# Tuning a nanobody against thioredoxin

The starting design is a 114-residue nanobody that sits across several loops and neighbouring helices of its target, a bacterial thioredoxin from the Terrabacteria group. All structures and outcomes here are computed, and none has been checked by experiment.

Target sequence: MNKAVHVTTASFEEQVLLSDQTVIVDFYADWCGPCKMLAPVLEQIGNEHGDVKIAKVNVDEEPALAERYRVRGIPYLALFQGGKLSKQVVGYQPKAALERNLGLTAVSS

Starting nanobody: QVQLVESGGGLVQAEGSLRLSCLVSGDISGDYALGWYRQAPGKQREFVARITNDGTIKYADSVRGRFTISKDNSKKTLYLQMGSLQPEDTAVYYCRLSRYGLYWGQGTQVTVSS

Here is the predicted structure of the unmutated complex.
Amino acid sequence: MNKAVHVTTASFEEQVLLSDQTVIVDFYADWCGPCKMLAPVLEQIGNEHGDVKIAKVNVDEEPALAERYRVRGIPYLALFQGGKLSKQVVGYQPKAALERNLGLTAVSS
Amino acid sequence: QVQLVESGGGLVQAEGSLRLSCLVSGDISGDYALGWYRQAPGKQREFVARITNDGTIKYADSVRGRFTISKDNSKKTLYLQMGSLQPEDTAVYYCRLSRYGLYWGQGTQVTVSS
């Protein structure tokens, strides 16, 4: 199951920065409509791209992480590779646009 | 444009109480949350409490049972009633509005002496 992993300030280094996988971090809030629309899109991406891990950070509960990555609006997606932030997307986008903007290979077929 | 102005901070003795207020100016319709955060010297800013536009409330474990968040929609004011204060609660307290953007106030100092 490629369910998203909830990440806190305390677990961020282990779950995101030290991960062997490409990690998409979803900065979200429970009350955010566009964030809710994005969640199933990210689950689909995680299921289709076996090398991609989905992590979620609640911006209401983790202000230090949101500040560290200068998150000024939600949803905010940050792609980490080898412990480095390499790409970011702000706002809802449909799956194909999101895959393109995050540099993911579209699923063939 | 949204502005947030905190008030009510000050010096209080341990076990005392204090009520913080945050006046929200500007139009805040739709889905949003108002919250209180704090930053003690040498520490990262941390979550204290949050209330959504529909009244759903969440607290940090460290303040549950001692602090109460509330809002008055007619006055556009967010409140934090702080009870049983301890020196560890000493911090600058910030009001935050969360919508699609995140907006901070300038903060109000709370100092709890023993």
């Amino acid at each position: 199951m490629n369910k998203a992993v909830h990440v806190t300030t305390a677990s961020f280094e282990e779950q995101v920065l030290l991960s062997d996988q490409t990690v998409i971090v979803d900065f979200y809030a429970d009350w955010c409509g566009p964030c809710k629309m994005l969640a199933p899109v990210l689950e689909q991406i995680g299921n289709e791209h076996g090398d991609v891990k989905i992590a979620k950070v609640n911006v209401d509960e983790e202000p230090a992480l949101a500040e560290r990555y200068r998150v000024r609006g939600i949803p905010y997606l940050a792609l980490f590779q080898g412990g480095k932030l390499s790409k970011q997307v702000v706002g809802y986008q449909p799956k194909a646009a999101l895959e393109r903007n995050l540099g993911l290979t579209a699923v063939s077929s | 444009q949204v502005q947030l102005v905190e008030s009510g901070g000050g010096l209080v003795q341990a076990e005392g109480s204090l009520r913080l207020s945050c006046l929200v100016s500007g139009d805040i319709s739709g889905d949003y949350a108002l919250g209180w955060y704090r930053q003690a010297p040498g520490k990262q800013r941390e979550f204290v409490a949050r209330i959504t536009n529909d009244g759903t409330i969440k607290y940090a474990d460290s303040v549950r049972g001692r602090f109460t968040i509330s809002k008055d929609n007619s006055k556009k004011t967010l409140y934090l009633q702080m009870g049983s204060l301890q020196p560890e609660d000493t911090a600058v307290y910030y009001c935050r509005l969360s919508r699609y953007g995140l907006y901070w106030g300038q903060g109000t100092q709370v100092t709890v002496s023993s």

Residues are numbered sequentially along each chain, without an antibody numbering scheme.

The nanobody uses all three CDR loops and part of its framework. Its Ala33, Thr52 and Ser98 gather around the target's Trp31. Its Arg50, Lys58 and Arg96 form salt bridges with an acidic patch made of target Asp30, Asp60 and Glu61, and framework residues Tyr37 and Phe47 lie against that patch too. Elsewhere, binder Gln44 and Arg45 meet Ala64 and Glu67 on a target helix, and binder Leu102 makes a backbone hydrogen bond with target Arg72.

Each mutation is made on the best design so far, called the working design, and compared with it.

## 1. D31V

The predicted binding call for D31V is a large loss. Binder Asp31, in CDR1, only grazes target Trp31 and Gly33, yet with valine there the nanobody cannot be placed with confidence. Such light contacts do not explain so large an effect. The starting sequence remains the working design.

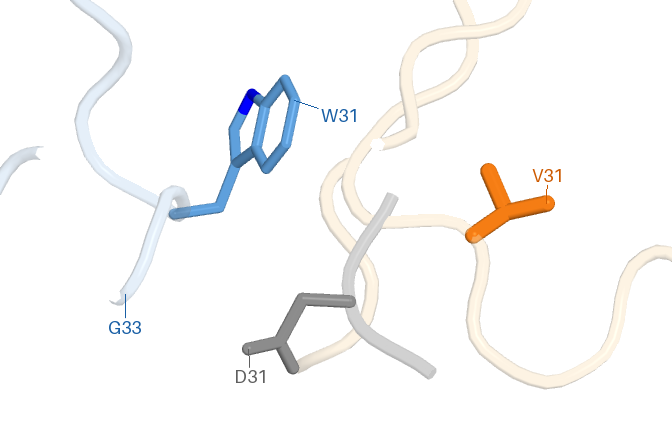
D31V laid onto the earlier design's pose, with the old side chain in gray, the new one in orange and target Trp31 and Gly33 in blue. Each close-up shows one of several predicted models, with close polar atoms joined by dashes; a bond that most other predictions lack is treated as absent in the text.

## 2. D31F

One would expect the D31F variant to bind far more weakly than the working design. Again, no reliable pose emerges. Two hydrophobic side chains of very different shape give the same result, which suggests that the trouble is the loss of aspartate's polarity or charge.

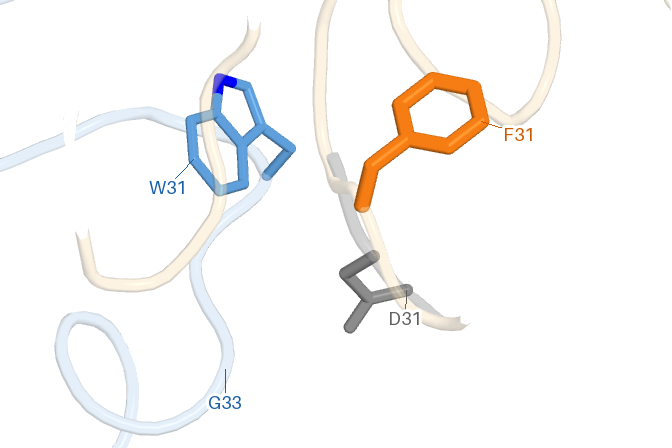
D31F laid onto the earlier design's pose, beside target Trp31 and Gly33.

## 3. T56D

Computed against the working design, T56D is positive for binding. Neither threonine nor aspartate at this CDR2 position keeps a steady contact with the target, so the contacts offer no explanation. An effect on the loop's shape or charge is possible. T56D is carried forward.

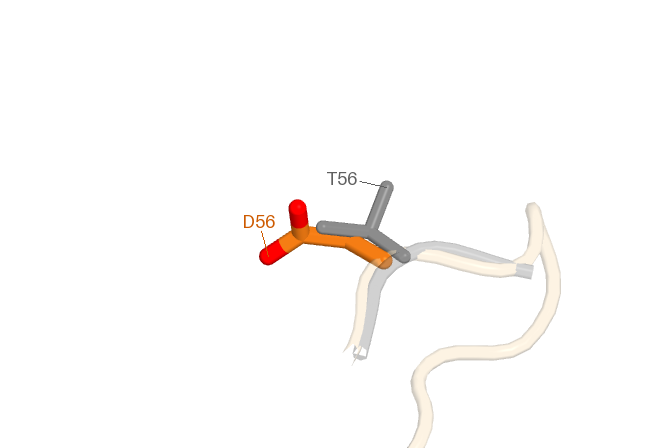
T56D in close-up, with no target residue near enough to be drawn.

## 4. D31N

After D31N, the modelled interface is less stable. Asparagine still brushes target Trp31 but loses the faint contact with Gly33. It keeps roughly aspartate's shape and stays polar while dropping the charge, and it costs less than valine or phenylalanine did. Both polarity and negative charge may therefore count here, and the binder keeps Asp31.

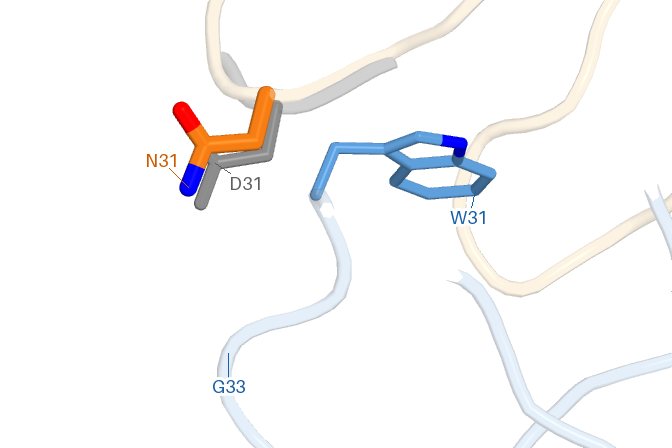
D31N next to target Trp31 and Gly33.

## 5. L102F

L102F is expected to raise affinity for the target. Leucine at this CDR3 position contributed a backbone hydrogen bond to target Arg72. Phenylalanine instead rests against target Val59, Val71 and Arg72. Its broad ring probably covers more of the nonpolar surface offered by two valines and the hydrocarbon part of an arginine. L102F joins T56D in the working design.

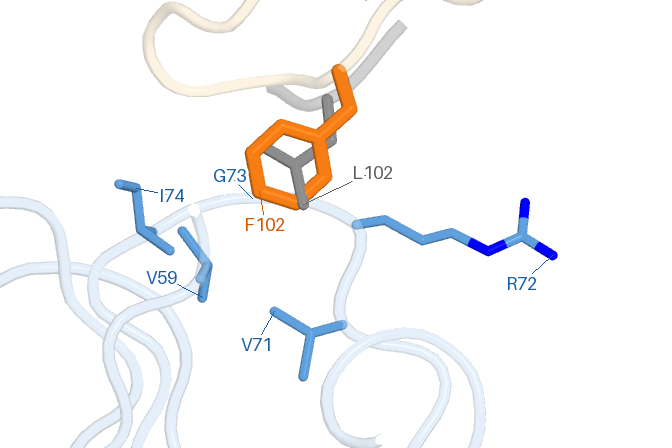
L102F with target Val59, Val71, Arg72, Gly73 and Ile74.

## 6. S98Q

With S98Q, the binder's predicted affinity falls sharply. Ser98, in CDR3, lies against target Trp31. Glutamine keeps that contact and also reaches target Ile74, but its neighbours pay: binder Tyr100 loses its contact with target Pro34, and binder Phe102 comes off target Val71. The longer side chain may be pushing the rest of CDR3 out of position. The mutation is dropped.

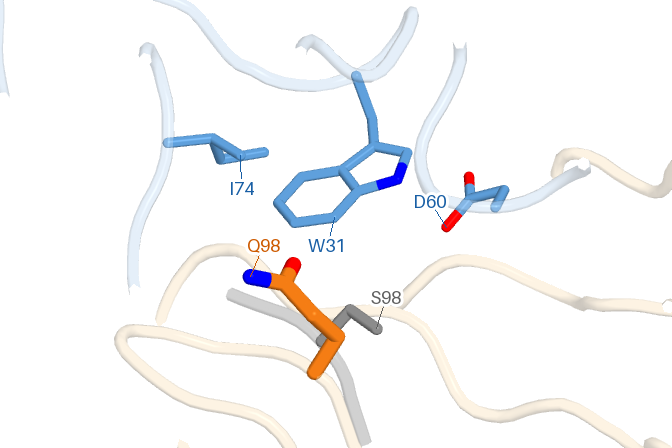
S98Q among target Trp31, Asp60 and Ile74.

## 7. S98I

For S98I, the computed verdict is a large loss of binding. Isoleucine touches target Asp60 as well as Trp31, and binder Phe102 picks up target Ile74. However, the salt bridge from binder Arg96 to Asp60 disappears. A branched, greasy side chain plausibly crowds that charged pair, and the added contacts do not make up for it. Serine stays.

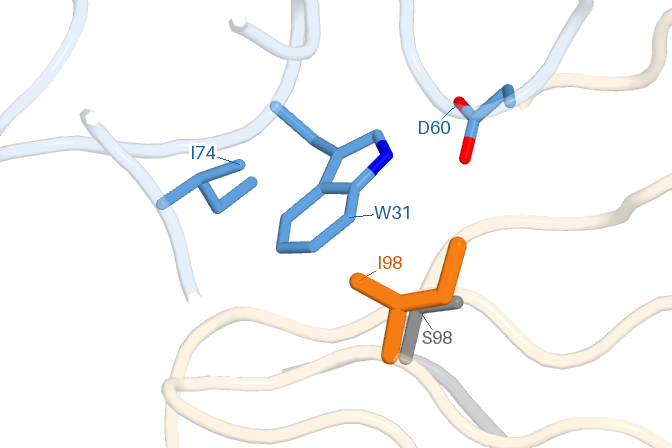
S98I with target Trp31, Asp60 and Ile74.

## 8. Y32V

The Y32V variant is expected to bind about as tightly as the working design. Tyrosine and valine at this CDR1 position both make only glancing contact with target Trp31, so the aromatic ring appears to add little to the interface. With no clear gain, the working design keeps Tyr32.

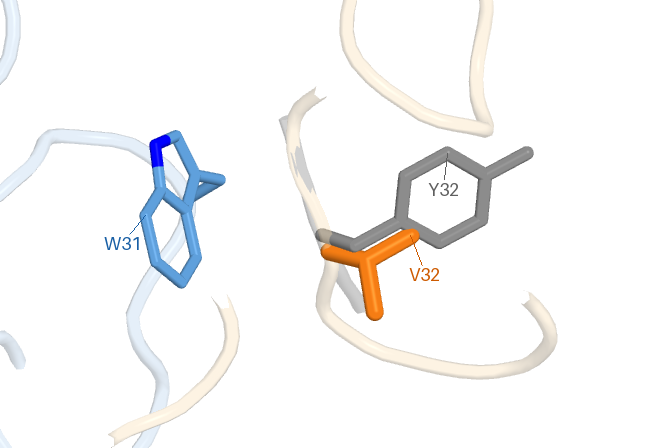
Y32V near target Trp31.

## 9. A33V

A33V computes as strongly negative for binding. Like alanine, valine at this CDR1 position sits against target Trp31, but binder Tyr37 no longer presses on target Asp60. A likely reading is that the fit around the tryptophan is already snug, and two extra carbons shift how the nanobody is seated. Ala33 is retained.

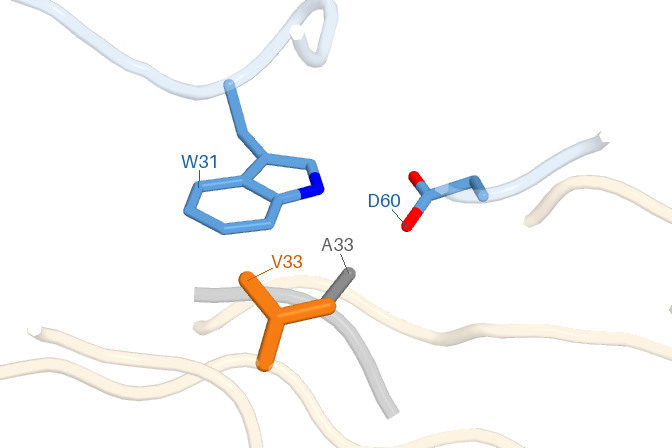
A33V with target Trp31 and Asp60.

## 10. R50E

The interface after R50E is predicted to be far less stable. In the working design, Arg50 of CDR2 forms salt bridges with target Asp30 and Asp60 and lies along the latter. With glutamate, no convincing bound arrangement is found. Putting a negative charge near two aspartates probably turns attraction into repulsion, and the mutation is discarded.

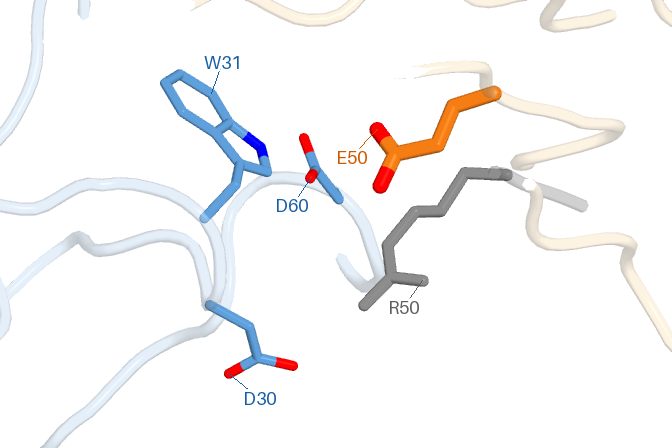
R50E with target Asp30, Trp31 and Asp60.

## 11. S98R

S98R is expected to lower affinity greatly. Serine fitted against target Trp31, whereas the arginine variant has no dependable pose. A positive charge might seem a good match for nearby target Asp60, but arginine is bulky, and together with glutamine and isoleucine it points to a shortage of room at this position. The working design is unchanged.

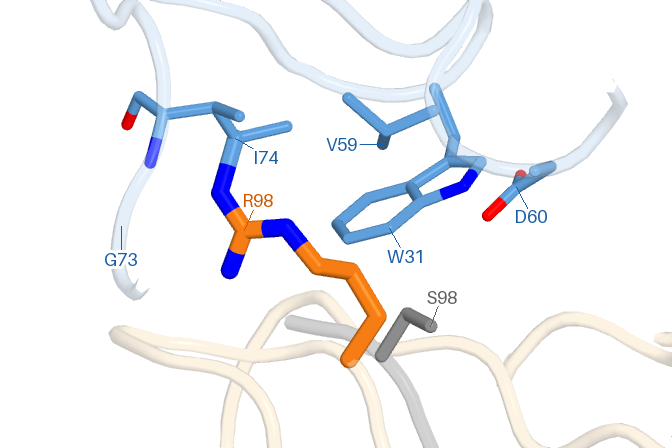
S98R with target Trp31, Val59, Asp60, Gly73 and Ile74.

## 12. R99G

When the binder takes on R99G, its modelled affinity falls. Arg99 in CDR3 skims target Trp31 and Ile74, and glycine keeps only the faint touch on Trp31. Little contact is lost, so part of the cost may come from glycine making the loop more flexible. Arg99 stays.

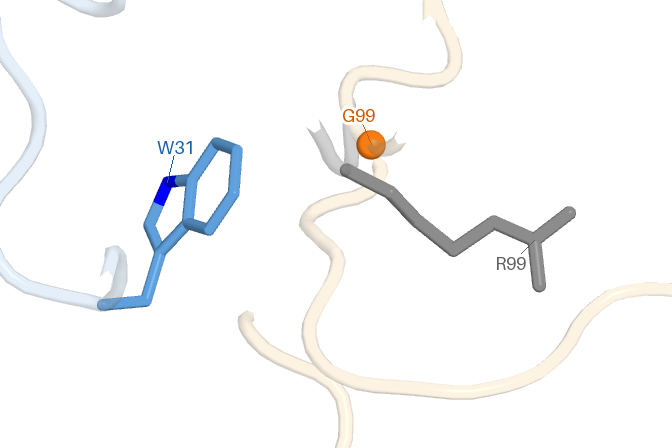
R99G beside target Trp31.

## 13. S98A

The predicted call for S98A is a gain in binding. Alanine rests on target Trp31 just as serine did, so the contacts alone do not show why. Removing the hydroxyl leaves a small nonpolar group, which may suit a tight space against the tryptophan ring. That would fit the large losses with all three bigger side chains. S98A is carried forward with T56D and L102F.

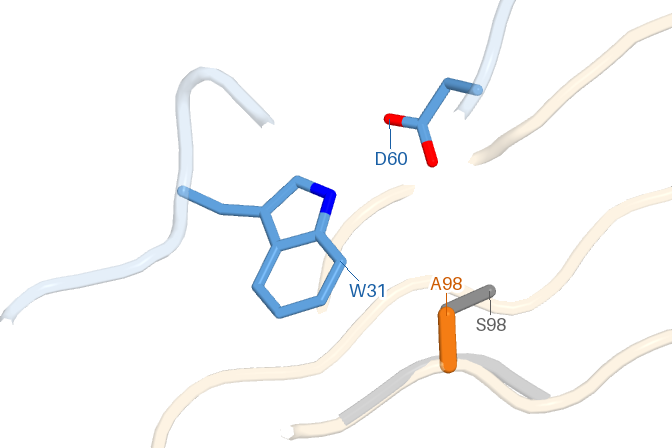
S98A with target Trp31 and Asp60.

## 14. Y100D

One would expect Y100D to leave the nanobody binding about as tightly as before. In the working design, Tyr100 of CDR3 lies against target Trp31, Cys32 and Pro34 and makes a backbone hydrogen bond with target Ile74. Aspartate gives these up for marginal contact with target Arg72 and Gly73. The contacts do not explain why so much can go at no clear cost. Tyr100 is kept.

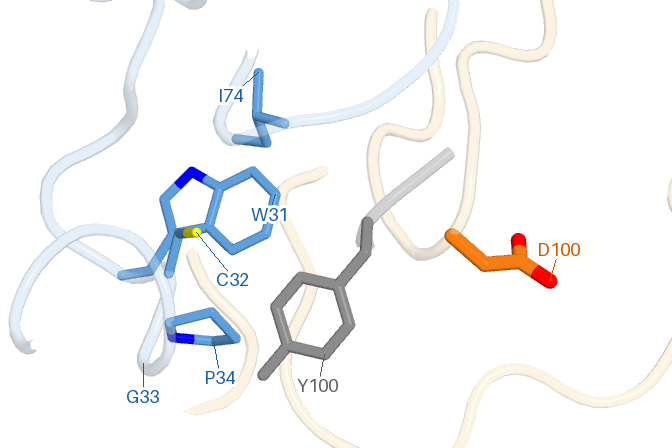
Y100D with target Trp31, Cys32, Gly33, Pro34 and Ile74.

## 15. R96L

Set against the working design, R96L computes as heavily negative for binding. Arg96 in CDR3 forms a salt bridge with target Asp60 and a hydrogen bond to the backbone of target Val59. A leucine side chain can do neither, which probably explains why the variant cannot be positioned reliably on the target. Arg96 remains.

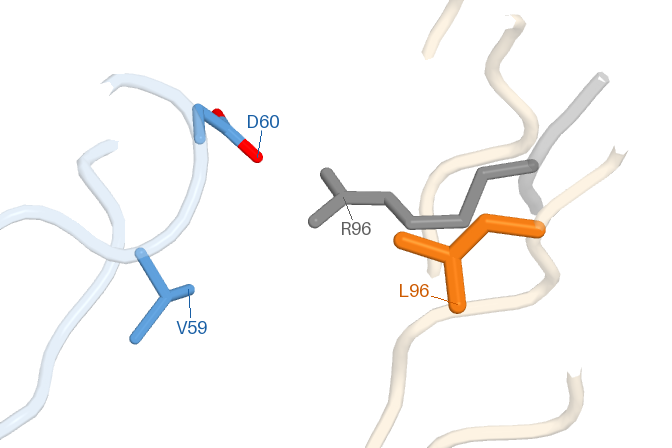
R96L next to target Val59 and Asp60.

## 16. R50H

R50H leaves the modelled interface much less stable. Histidine still touches target Asp60 but lacks arginine's salt bridge to it, and binder Phe47 loses contact with target Asp60 and Glu61. Histidine is shorter and mostly uncharged at neutral pH. Taken with R50E, this suggests that the position needs positive charge, and perhaps arginine's reach as well. Arg50 stays.

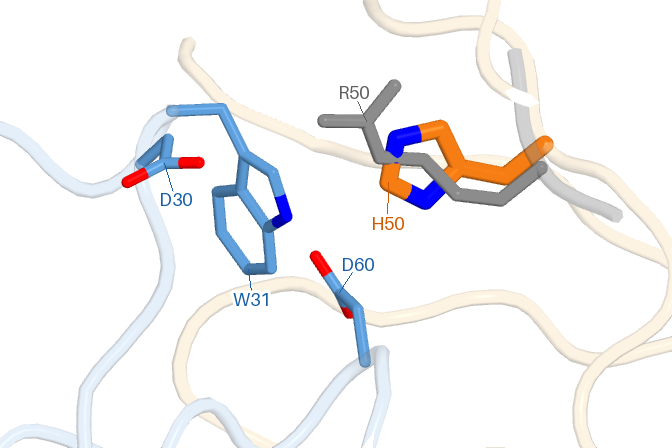
R50H with target Asp30, Trp31 and Asp60.

## 17. K58Y

K58Y is expected to cut affinity by a wide margin. Lys58 in CDR2 forms a salt bridge with target Glu61, while tyrosine only brushes target Asp30. Binder Arg50 gains salt bridges to both of those acids, but other contacts give way: binder Thr52 leaves target Trp31, and binder Tyr100 loses its contact with target Cys32 and its hydrogen bond to target Ile74. The nanobody may be shifting toward the acidic patch at the expense of its fit around the tryptophan. Lys58 is kept.

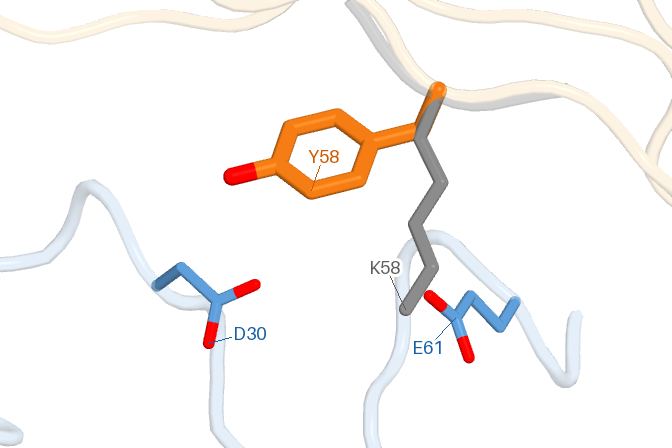
K58Y with target Asp30 and Glu61.

## The final design

The best design overall is T56D+S98A+L102F. It is predicted to bind far better than the starting nanobody, and its interface is modelled with confidence.

Final sequence: QVQLVESGGGLVQAEGSLRLSCLVSGDISGDYALGWYRQAPGKQREFVARITNDGDIKYADSVRGRFTISKDNSKKTLYLQMGSLQPEDTAVYYCRLARYGFYWGQGTQVTVSS

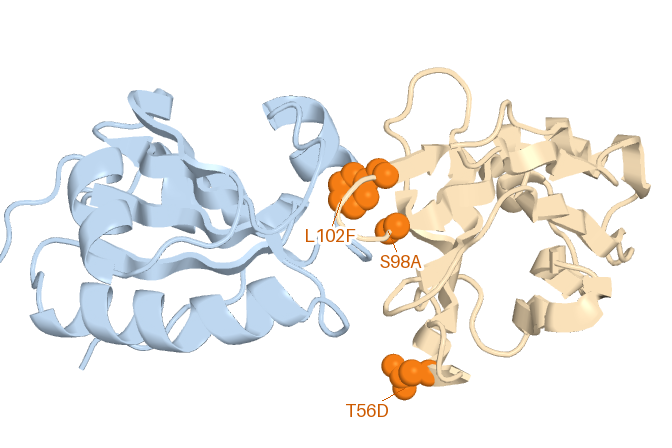
The whole final complex, with the target in pale blue, the binder in pale orange and the side chains changed by T56D+S98A+L102F as orange spheres.

## What this target wants from a binder

The predictions favor long, positively charged side chains facing the target's acidic patch. Binder Arg50 and Arg96 pair with target Asp60, and binder Lys58 pairs with target Glu61. Every neutral or acidic replacement tried at these positions brings a large predicted loss. Binder Tyr37 and Phe47 cover the same area, though neither was mutated.

Against target Trp31, the predictions favor small side chains, with alanine the best residue tried at both binder positions 33 and 98. Bulk is the thing to avoid here, because a larger side chain can keep or add contacts of its own while its neighbours lose theirs. A larger residue does fit at binder position 102, where phenylalanine is favored over leucine against target Val59, Val71 and Arg72.

Visible contact is an imperfect guide to the remaining binder positions. The predictions prefer aspartate at 31 and 56 and arginine at 99 despite little or no contact with the target, and they strongly disfavor valine or phenylalanine at 31. Positions 32 and 100 each tolerate the one replacement tried, even though Tyr100 lies directly on the target.